An arginine on an exposed helix sat at the center of this site, with acidic residues beside it and a stretch of leucines, valine and isoleucines nearby. The target was the ACT domain of TyrR, a transcriptional regulator from Escherichia coli, and the binder was an antibody Fv. All structures and binding outcomes described here were computed predictions, not measurements.

Target sequence: RLEVFCEDRLGLTRELLDLLVLRGIDLRGIEIDPIGRIYLNFAELEFESFSSLMAEIRRIAGVTDVRTVPW

Starting design: VH: QVQLVQSGAEVKKPGASVKVSCKASGYTFTKYTIEWVRQAPRQGLEWMGEINAEPDFKRLNQKFKDRVTMTRDTSTSTVYMELSSLRSEDTAVYYCARYAPREDLAYWGQGTLVTVSS VL: DIVMTQTPLSLSVTPGQPASISCRSSQSLVGSSGTTYLYWYLHKPGQPPQLLIYELSNRFSGVPDRFSGSGSGTDFTLKISRVEAEDVGVYYCMQAKHIPATFGGGTKVEIK

Predicted complex (target, then binder):
Amino acid sequence: RLEVFCEDRLGLTRELLDLLVLRGIDLRGIEIDPIGRIYLNFAELEFESFSSLMAEIRRIAGVTDVRTVPW
Amino acid sequence: QVQLVQSGAEVKKPGASVKVSCKASGYTFTKYTIEWVRQAPRQGLEWMGEINAEPDFKRLNQKFKDRVTMTRDTSTSTVYMELSSLRSEDTAVYYCARYAPREDLAYWGQGTLVTVSS
Amino acid sequence: DIVMTQTPLSLSVTPGQPASISCRSSQSLVGSSGTTYLYWYLHKPGQPPQLLIYELSNRFSGVPDRFSGSGSGTDFTLKISRVEAEDVGVYYCMQAKHIPATFGGGTKVEIK
Repeated sequence: RLEVFCEDRLGLTRELLDLLVLRGIDLRGIEIDPIGRIYLNFAELEFESFSSLMAEIRRIAGVTDVRTVPW
Repeated sequence: QVQLVQSGAEVKKPGASVKVSCKASGYTFTKYTIEWVRQAPRQGLEWMGEINAEPDFKRLNQKFKDRVTMTRDTSTSTVYMELSSLRSEDTAVYYCARYAPREDLAYWGQGTLVTVSS
Repeated sequence: DIVMTQTPLSLSVTPGQPASISCRSSQSLVGSSGTTYLYWYLHKPGQPPQLLIYELSNRFSGVPDRFSGSGSGTDFTLKISRVEAEDVGVYYCMQAKHIPATFGGGTKVEIK
């Protein structure tokens, strides 16, 4: 599970999803909490893949931080 | 060609609900978010919210949070916007529009006039 | 919510003459990446709104090069170098930096 800290700009969530599709990553689900934080739940992803993916997500316009959320 | 076709005009009484449909074609429905924007007579445009088909997520303008419901039917490539507890100030043309990164709201439906009158 | 203020409310323009529309935002529209989330739309009579300019200064596909957008973080301008009859309608600026997206009040362009 990844926690994405971001601006609440229009379209950021769609751009995030587009990145996952481009990388062929299978997403189990997406949640957006009341303060606008985005949670990504993955079907299968190794730890090494998370590091690379987190770096790519941080480069999306408006993303301020990305953190792993344990199990 | 990208096309968004909306349901027809509606006349409602105060306190009723209205459900407007927006059928998408000419693109992969699940790759784009659909936005809803309205325009009341002699007023500007007002963003109401957005819905994504797959995965399902929504963001709503807090102005409408308790009165607006957005749903979708992936099998028919259709999104719906339902506005409840209608008031006369809800009289407007309601548009659906497709969001795309770096283009924002480039493709719009034809609009649906909703008239709320006693 | 970010307030978008457009001026003038209307323009009456002789065909072939330039037009300039101002839009001002209550907050900077520059995101953390340096992108300016400012958009221009034209709403022609009897048609849905159409996108002209995205992300401050980029023309949308099929938009004539007589349209140009420019500005700073809070002060924006749409210019039409030579107004044509087909340009009649109401022009709106929009910000997408923060939800809810918000529009300016509109500028009506007419031919005199």

Residues are numbered sequentially along each chain, not by an antibody scheme. At the start, heavy-chain Asn52 hydrogen-bonded to that arginine, target Arg14, and heavy-chain Tyr99 lay against it. Heavy-chain Pro55 and Phe57 covered the nonpolar patch around target Leu17, while the light chain held the target loop from Glu7 to Leu10. Each variant was compared with the parent sequence, meaning the best design up to that point.

## Variant 1

The binder with heavy-chain E35Y/N52F/E54R was predicted to be a comparable hit to the parent sequence. Phenylalanine could not supply the hydrogen bond from Asn52 to target Arg14, while Glu35 and Glu54 had only grazed the target. The variant could not be placed reliably, so contacts did not explain the tie, and it was not kept.

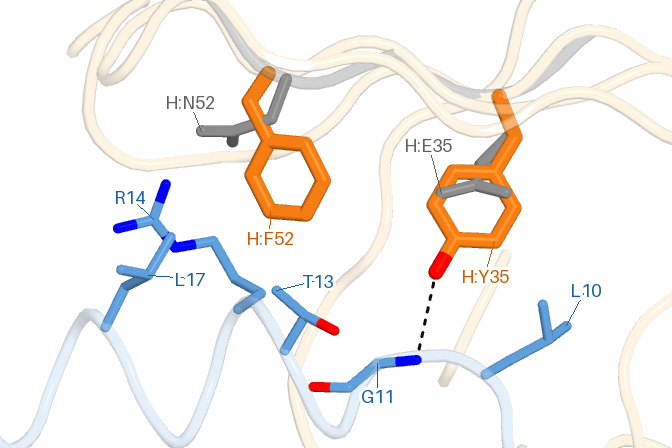
Heavy-chain E35Y/N52F near target Leu10, Arg14 and Leu17, with old side chains gray, new ones orange and target residues blue. Each close-up shows one of several predicted models, with close polar atoms joined by dashes; a bond that most other predictions lack is treated as absent in the text.

## Variant 2

Heavy-chain P55F/F57D, in CDR-H2, produced weaker predicted binding. Pro55 had rested on target Leu17 and Ile30, and Phe57 on target Thr13, Leu17 and Ile32. A charged aspartate probably suited this greasy surface poorly, but the new pose was uncertain and neither substitution was tested alone.

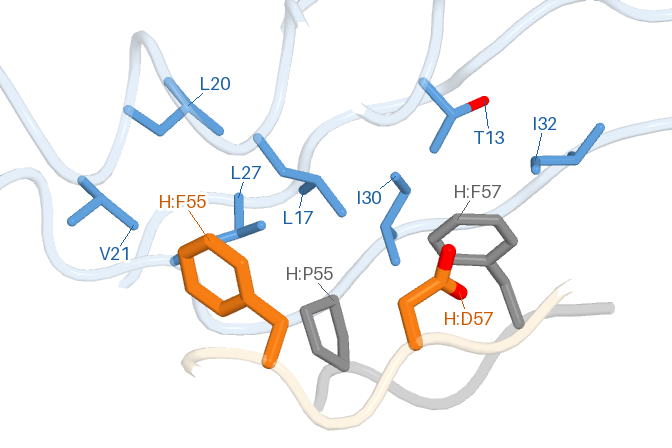
Heavy-chain P55F/F57D with target Thr13, Leu17, Ile30 and Ile32.

## Variant 3

Upon heavy-chain F57H, the complex was predicted to form less readily. No dependable pose emerged. Histidine kept a ring but was smaller and more polar than phenylalanine, which suggested that target Leu17 and Ile32 needed a more hydrophobic partner here.

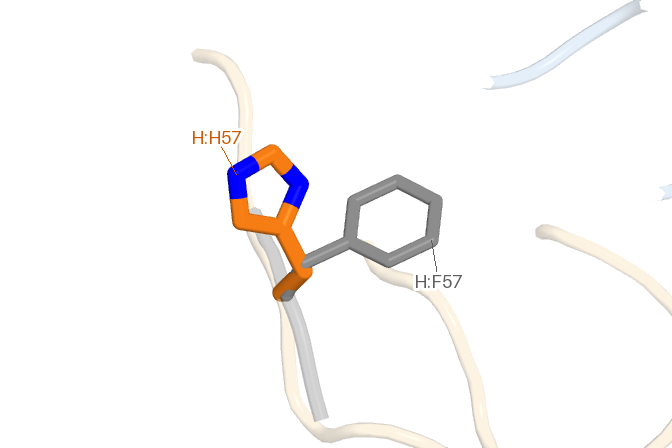
Heavy-chain F57H, with the old binder laid onto the new pose and no target residue close enough to draw.

## Variant 4

The variant combining heavy-chain T30W/T33E with light-chain H98R performed worse than the parent sequence in the prediction. Both CDR-H1 threonines had only brushed target Arg14, whereas His98 in CDR-L3 had packed against and hydrogen-bonded to target Asp8. The new charges looked complementary to those target residues, but no reliable pose supported such pairing, and the cause of the decline stayed open.

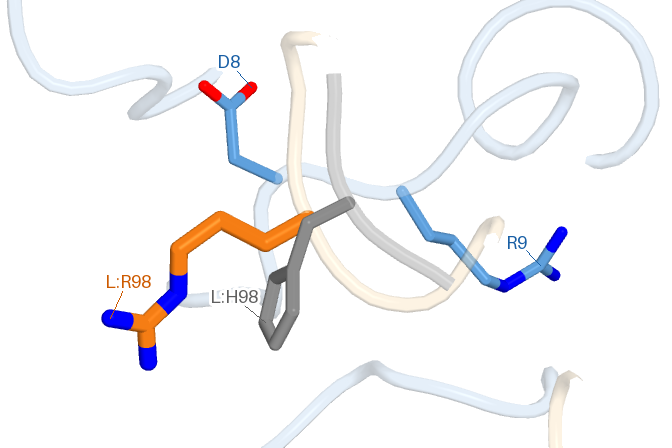
Light-chain H98R beside target Asp8 and Arg9.

## Variant 5

When heavy-chain P55Y was made, predicted recognition of the target improved slightly. Tyrosine kept proline's contacts with target Leu17 and Ile30, extended to Leu20, Val21 and Leu27, and hydrogen-bonded to the target backbone at Val21 and Ile25. A large ring tipped with a hydroxyl appeared to suit a nonpolar patch edged by exposed backbone.

Elsewhere, target Arg14 traded its hydrogen bond with heavy-chain Asn52 for salt bridges with heavy-chain Glu35 and Glu50, and CDR-H3 lost some packing. This variant became the parent sequence.

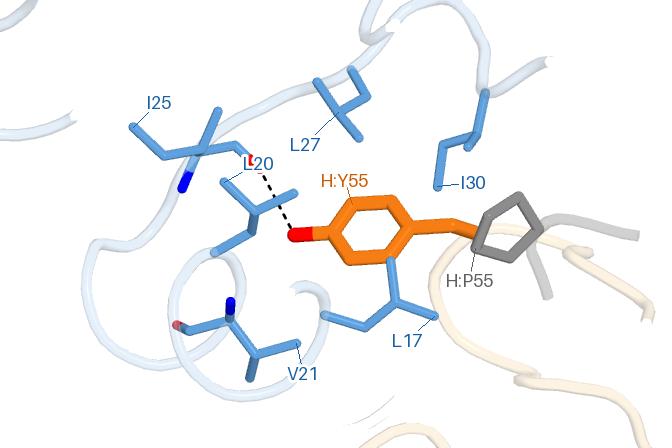
Heavy-chain P55Y among target Leu17, Leu20, Val21, Ile25, Leu27 and Ile30.

## Variant 6

Once the binder took on light-chain I99N, its modelled engagement with the target was enhanced. Both side chains at this CDR-L3 position leaned on target Leu10. Nearby, light-chain Lys97 gained a backbone-to-backbone hydrogen bond with Leu10, although heavy-chain Arg59 lost its salt bridge to target Asp8. Asparagine may have helped the loop settle against the target, but the mixed changes gave no clear explanation. I99N was carried forward.

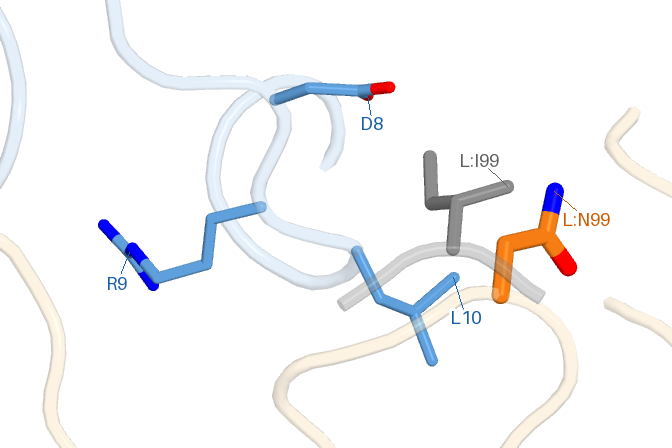
Light-chain I99N beside target Asp8, Arg9 and Leu10.

## Variant 7

With heavy-chain K31S, the binder was computed to be about as strong a hit as the parent sequence. Lys31 in CDR-H1 had lain against target Leu22, while serine only skimmed target Asp18 and Val21. The lysine's contact therefore seemed to contribute little. The parent sequence stayed.

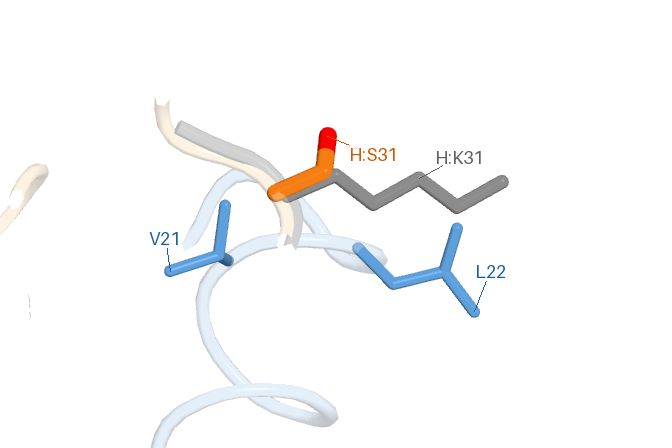
Heavy-chain K31S near target Val21 and Leu22.

## Variant 8

What heavy-chain N52F/Y55M and light-chain A96W together produced was far weaker predicted binding, with no trustworthy pose. The replacements could not reproduce the hydrogen bonds from Asn52 to target Asp18 or from Tyr55 to the target backbone. Tryptophan also added bulk where alanine had just reached target Leu10 and Gly11. Any of these changes could have been responsible.

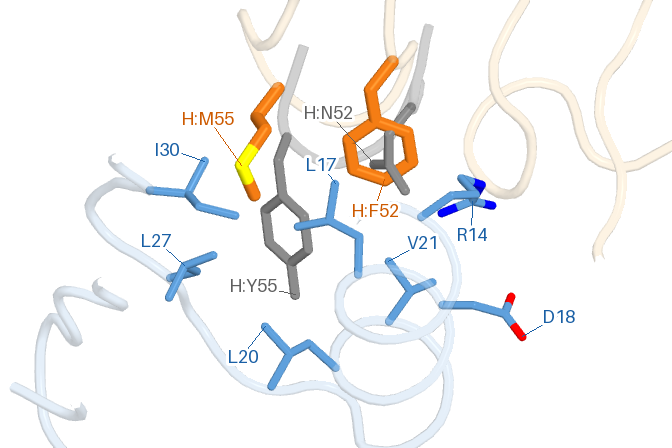
Heavy-chain N52F/Y55M with target Leu17, Asp18, Leu20, Val21 and Leu27.

## Variant 9

With heavy-chain Y55I, the modelled complex formed less readily. Isoleucine contacted target Leu17, Leu27, Gly29 and Ile30, but gave up tyrosine's packing on Leu20 and Val21 and its hydrogen bonds to the backbone. Heavy-chain Phe57 also lost contact with target Leu17. Hydrophobicity alone apparently could not replace the reach and hydroxyl of tyrosine.

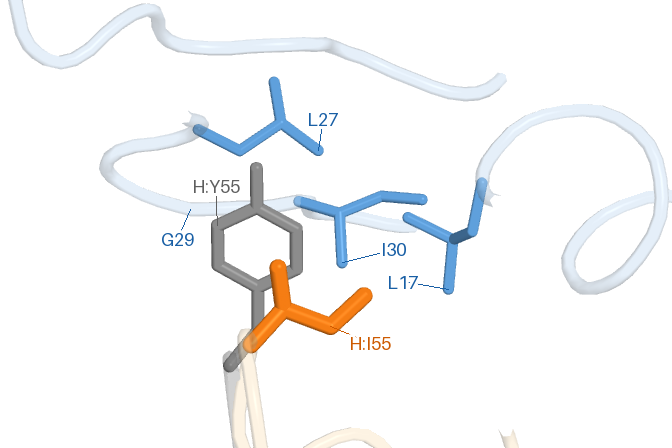
Heavy-chain Y55I, with the old binder laid onto the new pose, beside target Leu17, Leu27, Gly29 and Ile30.

## Variant 10

Against the target, the heavy-chain E54I variant was predicted to perform on par with the parent sequence. Isoleucine rested on target Val21, as glutamate had. Heavy-chain Tyr32 picked up target Asp18 and Leu22, while heavy-chain Tyr55 let go of target Ile30. Making this CDR-H2 position nonpolar offered no evident advantage, and the substitution was dropped.

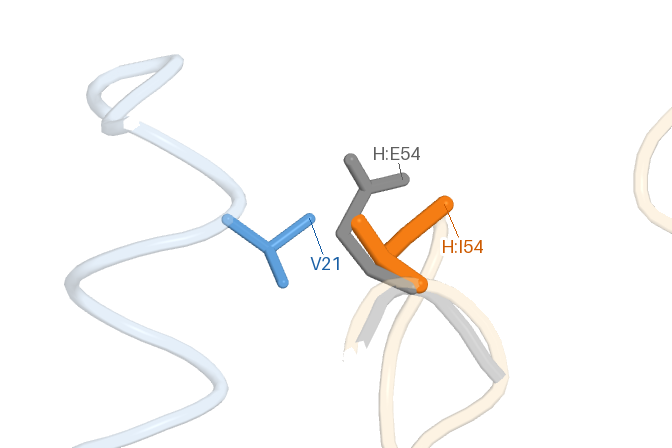
Heavy-chain E54I next to target Val21.

## Variant 11

After light-chain S33R, predicted recognition continued essentially unaltered. Serine in CDR-L1 had touched target Ala61. Arginine kept that contact, packed against target Arg59 and hydrogen-bonded to the target backbone from Arg58 to Ile60. The cost of ordering a flexible side chain at the interface edge may have offset these additions. It was not kept.

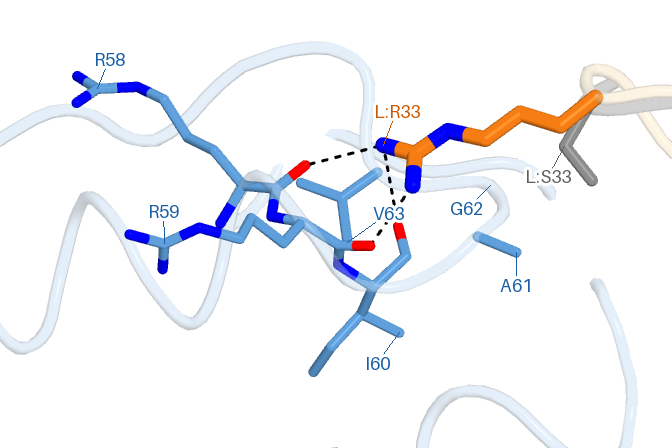
Light-chain S33R alongside target Arg58 through Val63.

## Variant 12

When the binder took on heavy-chain N52H/E54R and light-chain A96G, its expected engagement was enhanced. Where Glu54 had rested on target Val21, arginine formed a salt bridge with target Asp26 and a hydrogen bond to the backbone of target Ile25. His52 kept asparagine's contact with target Leu17 but not its bond to Asp18, and Gly96, like alanine, hardly met the target.

The new charge pair was a plausible source of the gain, though no variant isolated it. All three substitutions entered the parent sequence.

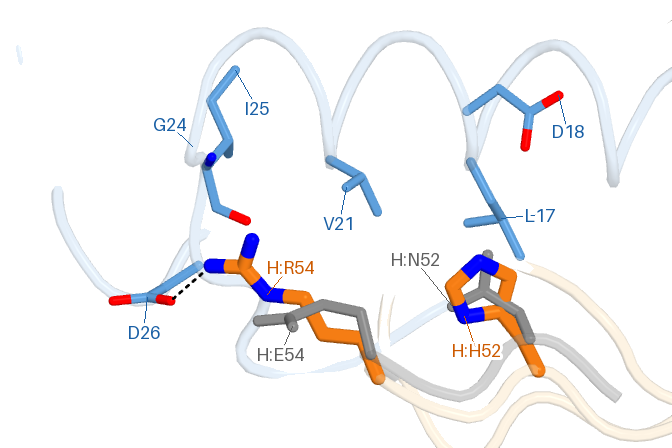
Heavy-chain N52H/E54R with target Leu17, Asp18, Val21, Ile25 and Asp26.

## Variant 13

The binder with heavy-chain K31L/Y55V was a far weaker predicted hit than the parent sequence and had no well-defined pose. Lys31 had contacted only target Val21, whereas Tyr55 had spanned target Leu17, Leu20, Val21 and Leu27 and bonded to the backbone. Given the earlier single substitutions at these positions, shrinking the tyrosine was the likelier cause.

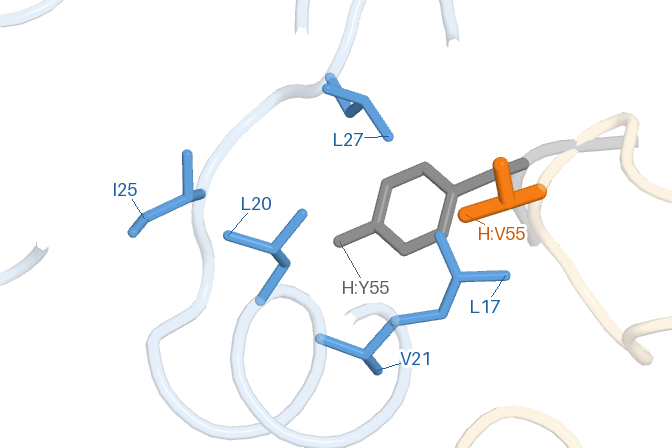
Heavy-chain Y55V among target Leu17, Leu20, Val21, Ile25 and Leu27.

## Variant 14

Heavy-chain R54Q/E103P with light-chain K97L produced far weaker computed binding, and the pose was unresolved. Glutamine lacked the charge that had paired Arg54 with target Asp26. Glu103 had made no consistent target contact, but proline could have reshaped CDR-H3. Lys97 had bonded to target Leu10 through its backbone, which leucine could in principle also do. These effects could not be separated.

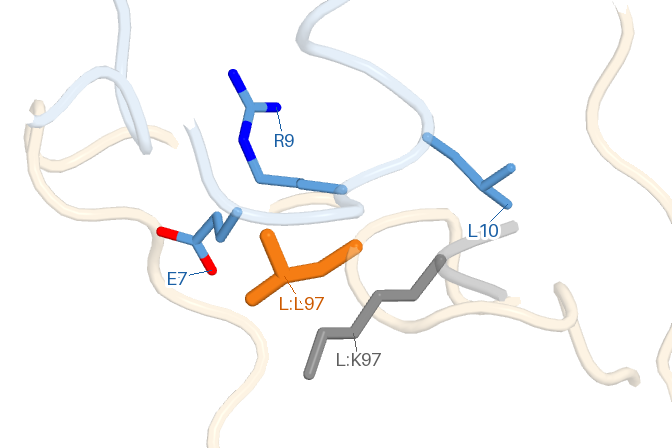
Light-chain K97L beside target Glu7, Arg9 and Leu10.

## Variant 15

Upon heavy-chain T30V/E35D, the complex was expected to form less readily. Position 30 remained at the fringe of target Val21, and aspartate kept glutamate's salt bridge with target Arg14. A few contacts appeared elsewhere, while light-chain Ser33 lost target Ala61. The shorter acid may have met the arginine less comfortably, but the contacts did not account for the decline.

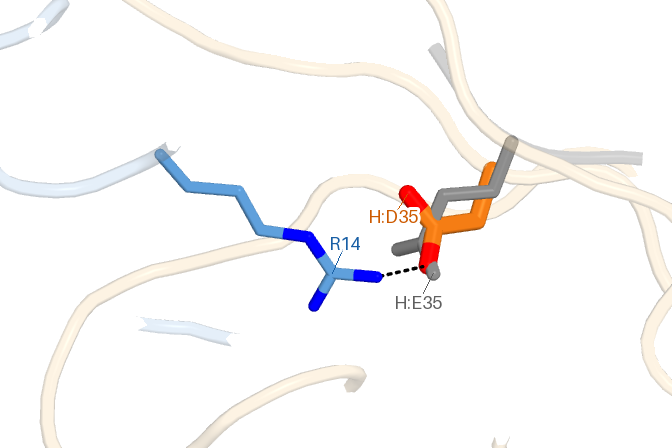
Heavy-chain E35D with target Arg14.

## Variant 16

The heavy-chain K31Y/H52K/R54Y variant was predicted to perform far worse than the parent sequence. It replaced the lysine touching target Val21, put a charge where histidine had met target Leu17, and removed the arginine paired with target Asp26. The latter two changes seemed chemically unfavorable, but without a credible pose this remained an inference.

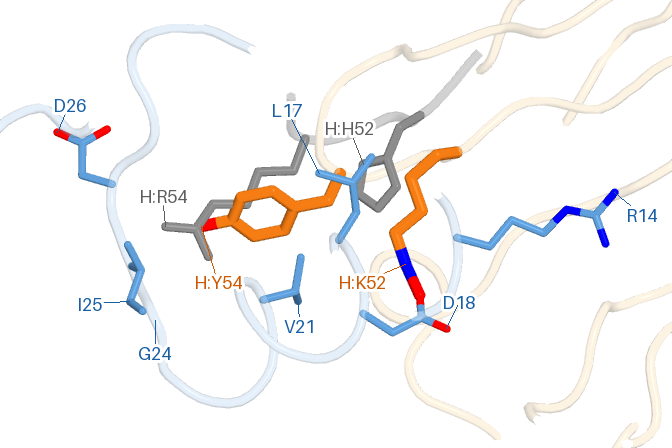
Heavy-chain H52K/R54Y with target Arg14, Leu17, Asp18, Ile25 and Asp26.

## Variant 17

When heavy-chain Y32R/A53P was made, modelled recognition improved. Tyr32 in CDR-H1 had scarcely reached target Asp18, whereas arginine packed against it and formed a salt bridge. Neither alanine nor proline at position 53 held a steady target contact, though proline may have stiffened CDR-H2. Either substitution could have contributed, and both were kept.

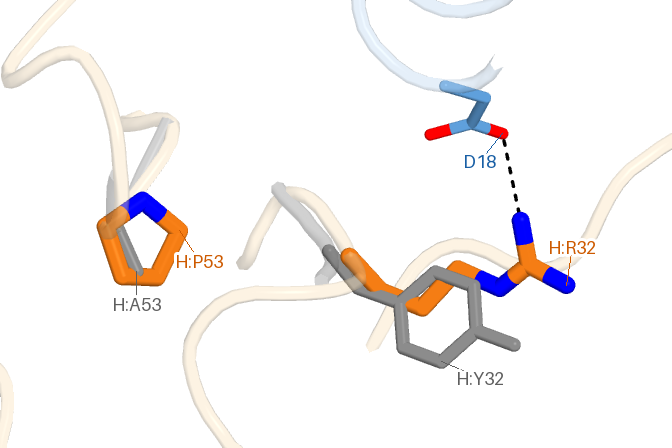
Heavy-chain Y32R/A53P with target Asp18.

## The resulting design

The best design overall was variant 17, carrying heavy-chain Y32R/N52H/A53P/E54R/P55Y and light-chain A96G/I99N. Its predicted binding ranked far above that of the starting design, with moderate confidence in the modelled interface.

Final sequence: VH: QVQLVQSGAEVKKPGASVKVSCKASGYTFTKRTIEWVRQAPRQGLEWMGEIHPRYDFKRLNQKFKDRVTMTRDTSTSTVYMELSSLRSEDTAVYYCARYAPREDLAYWGQGTLVTVSS VL: DIVMTQTPLSLSVTPGQPASISCRSSQSLVGSSGTTYLYWYLHKPGQPPQLLIYELSNRFSGVPDRFSGSGSGTDFTLKISRVEAEDVGVYYCMQGKHNPATFGGGTKVEIK

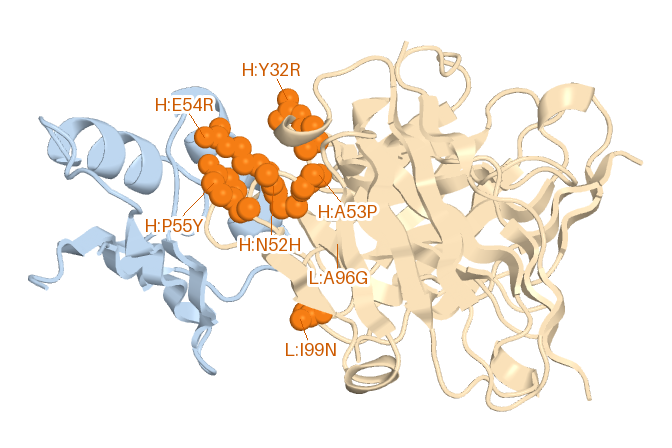
The whole final complex, with the target pale blue, the binder pale orange and side chains that differ from the start as orange spheres.

## What the target wants from a binder

The predictions favored aromatic CDR-H2 side chains over the patch around target Leu17. Heavy-chain position 55 did best as tyrosine, which combined broad packing with hydrogen bonds to the target backbone. Position 57 did best as phenylalanine, reaching target Thr13, Leu17, Ile30 and Ile32.

Around that patch, the favored design matched the target's charges. Heavy-chain Glu35, Glu50 and Asp104 formed salt bridges with target Arg14, with heavy-chain Tyr99 packed against it. Heavy-chain Arg32 and Arg54 paired with target Asp18 and Asp26, respectively, although each arrived with other substitutions. On the target loop, light-chain Ser32 and Tyr37 offered hydrogen bonds to Glu7 and Arg9, and the backbone of light-chain Lys97 bonded to Leu10. Asparagine was preferred to isoleucine at light-chain position 99.

The predictions argued against aliphatic residues at heavy-chain position 55 and polar ones at 57. More tentatively, since the evidence came from combined substitutions, they disfavored shortening heavy-chain Glu35, removing heavy-chain Arg54 or adding bulk at light-chain position 96. Extra contacts at the rim, such as those of light-chain Arg33, brought no predicted benefit.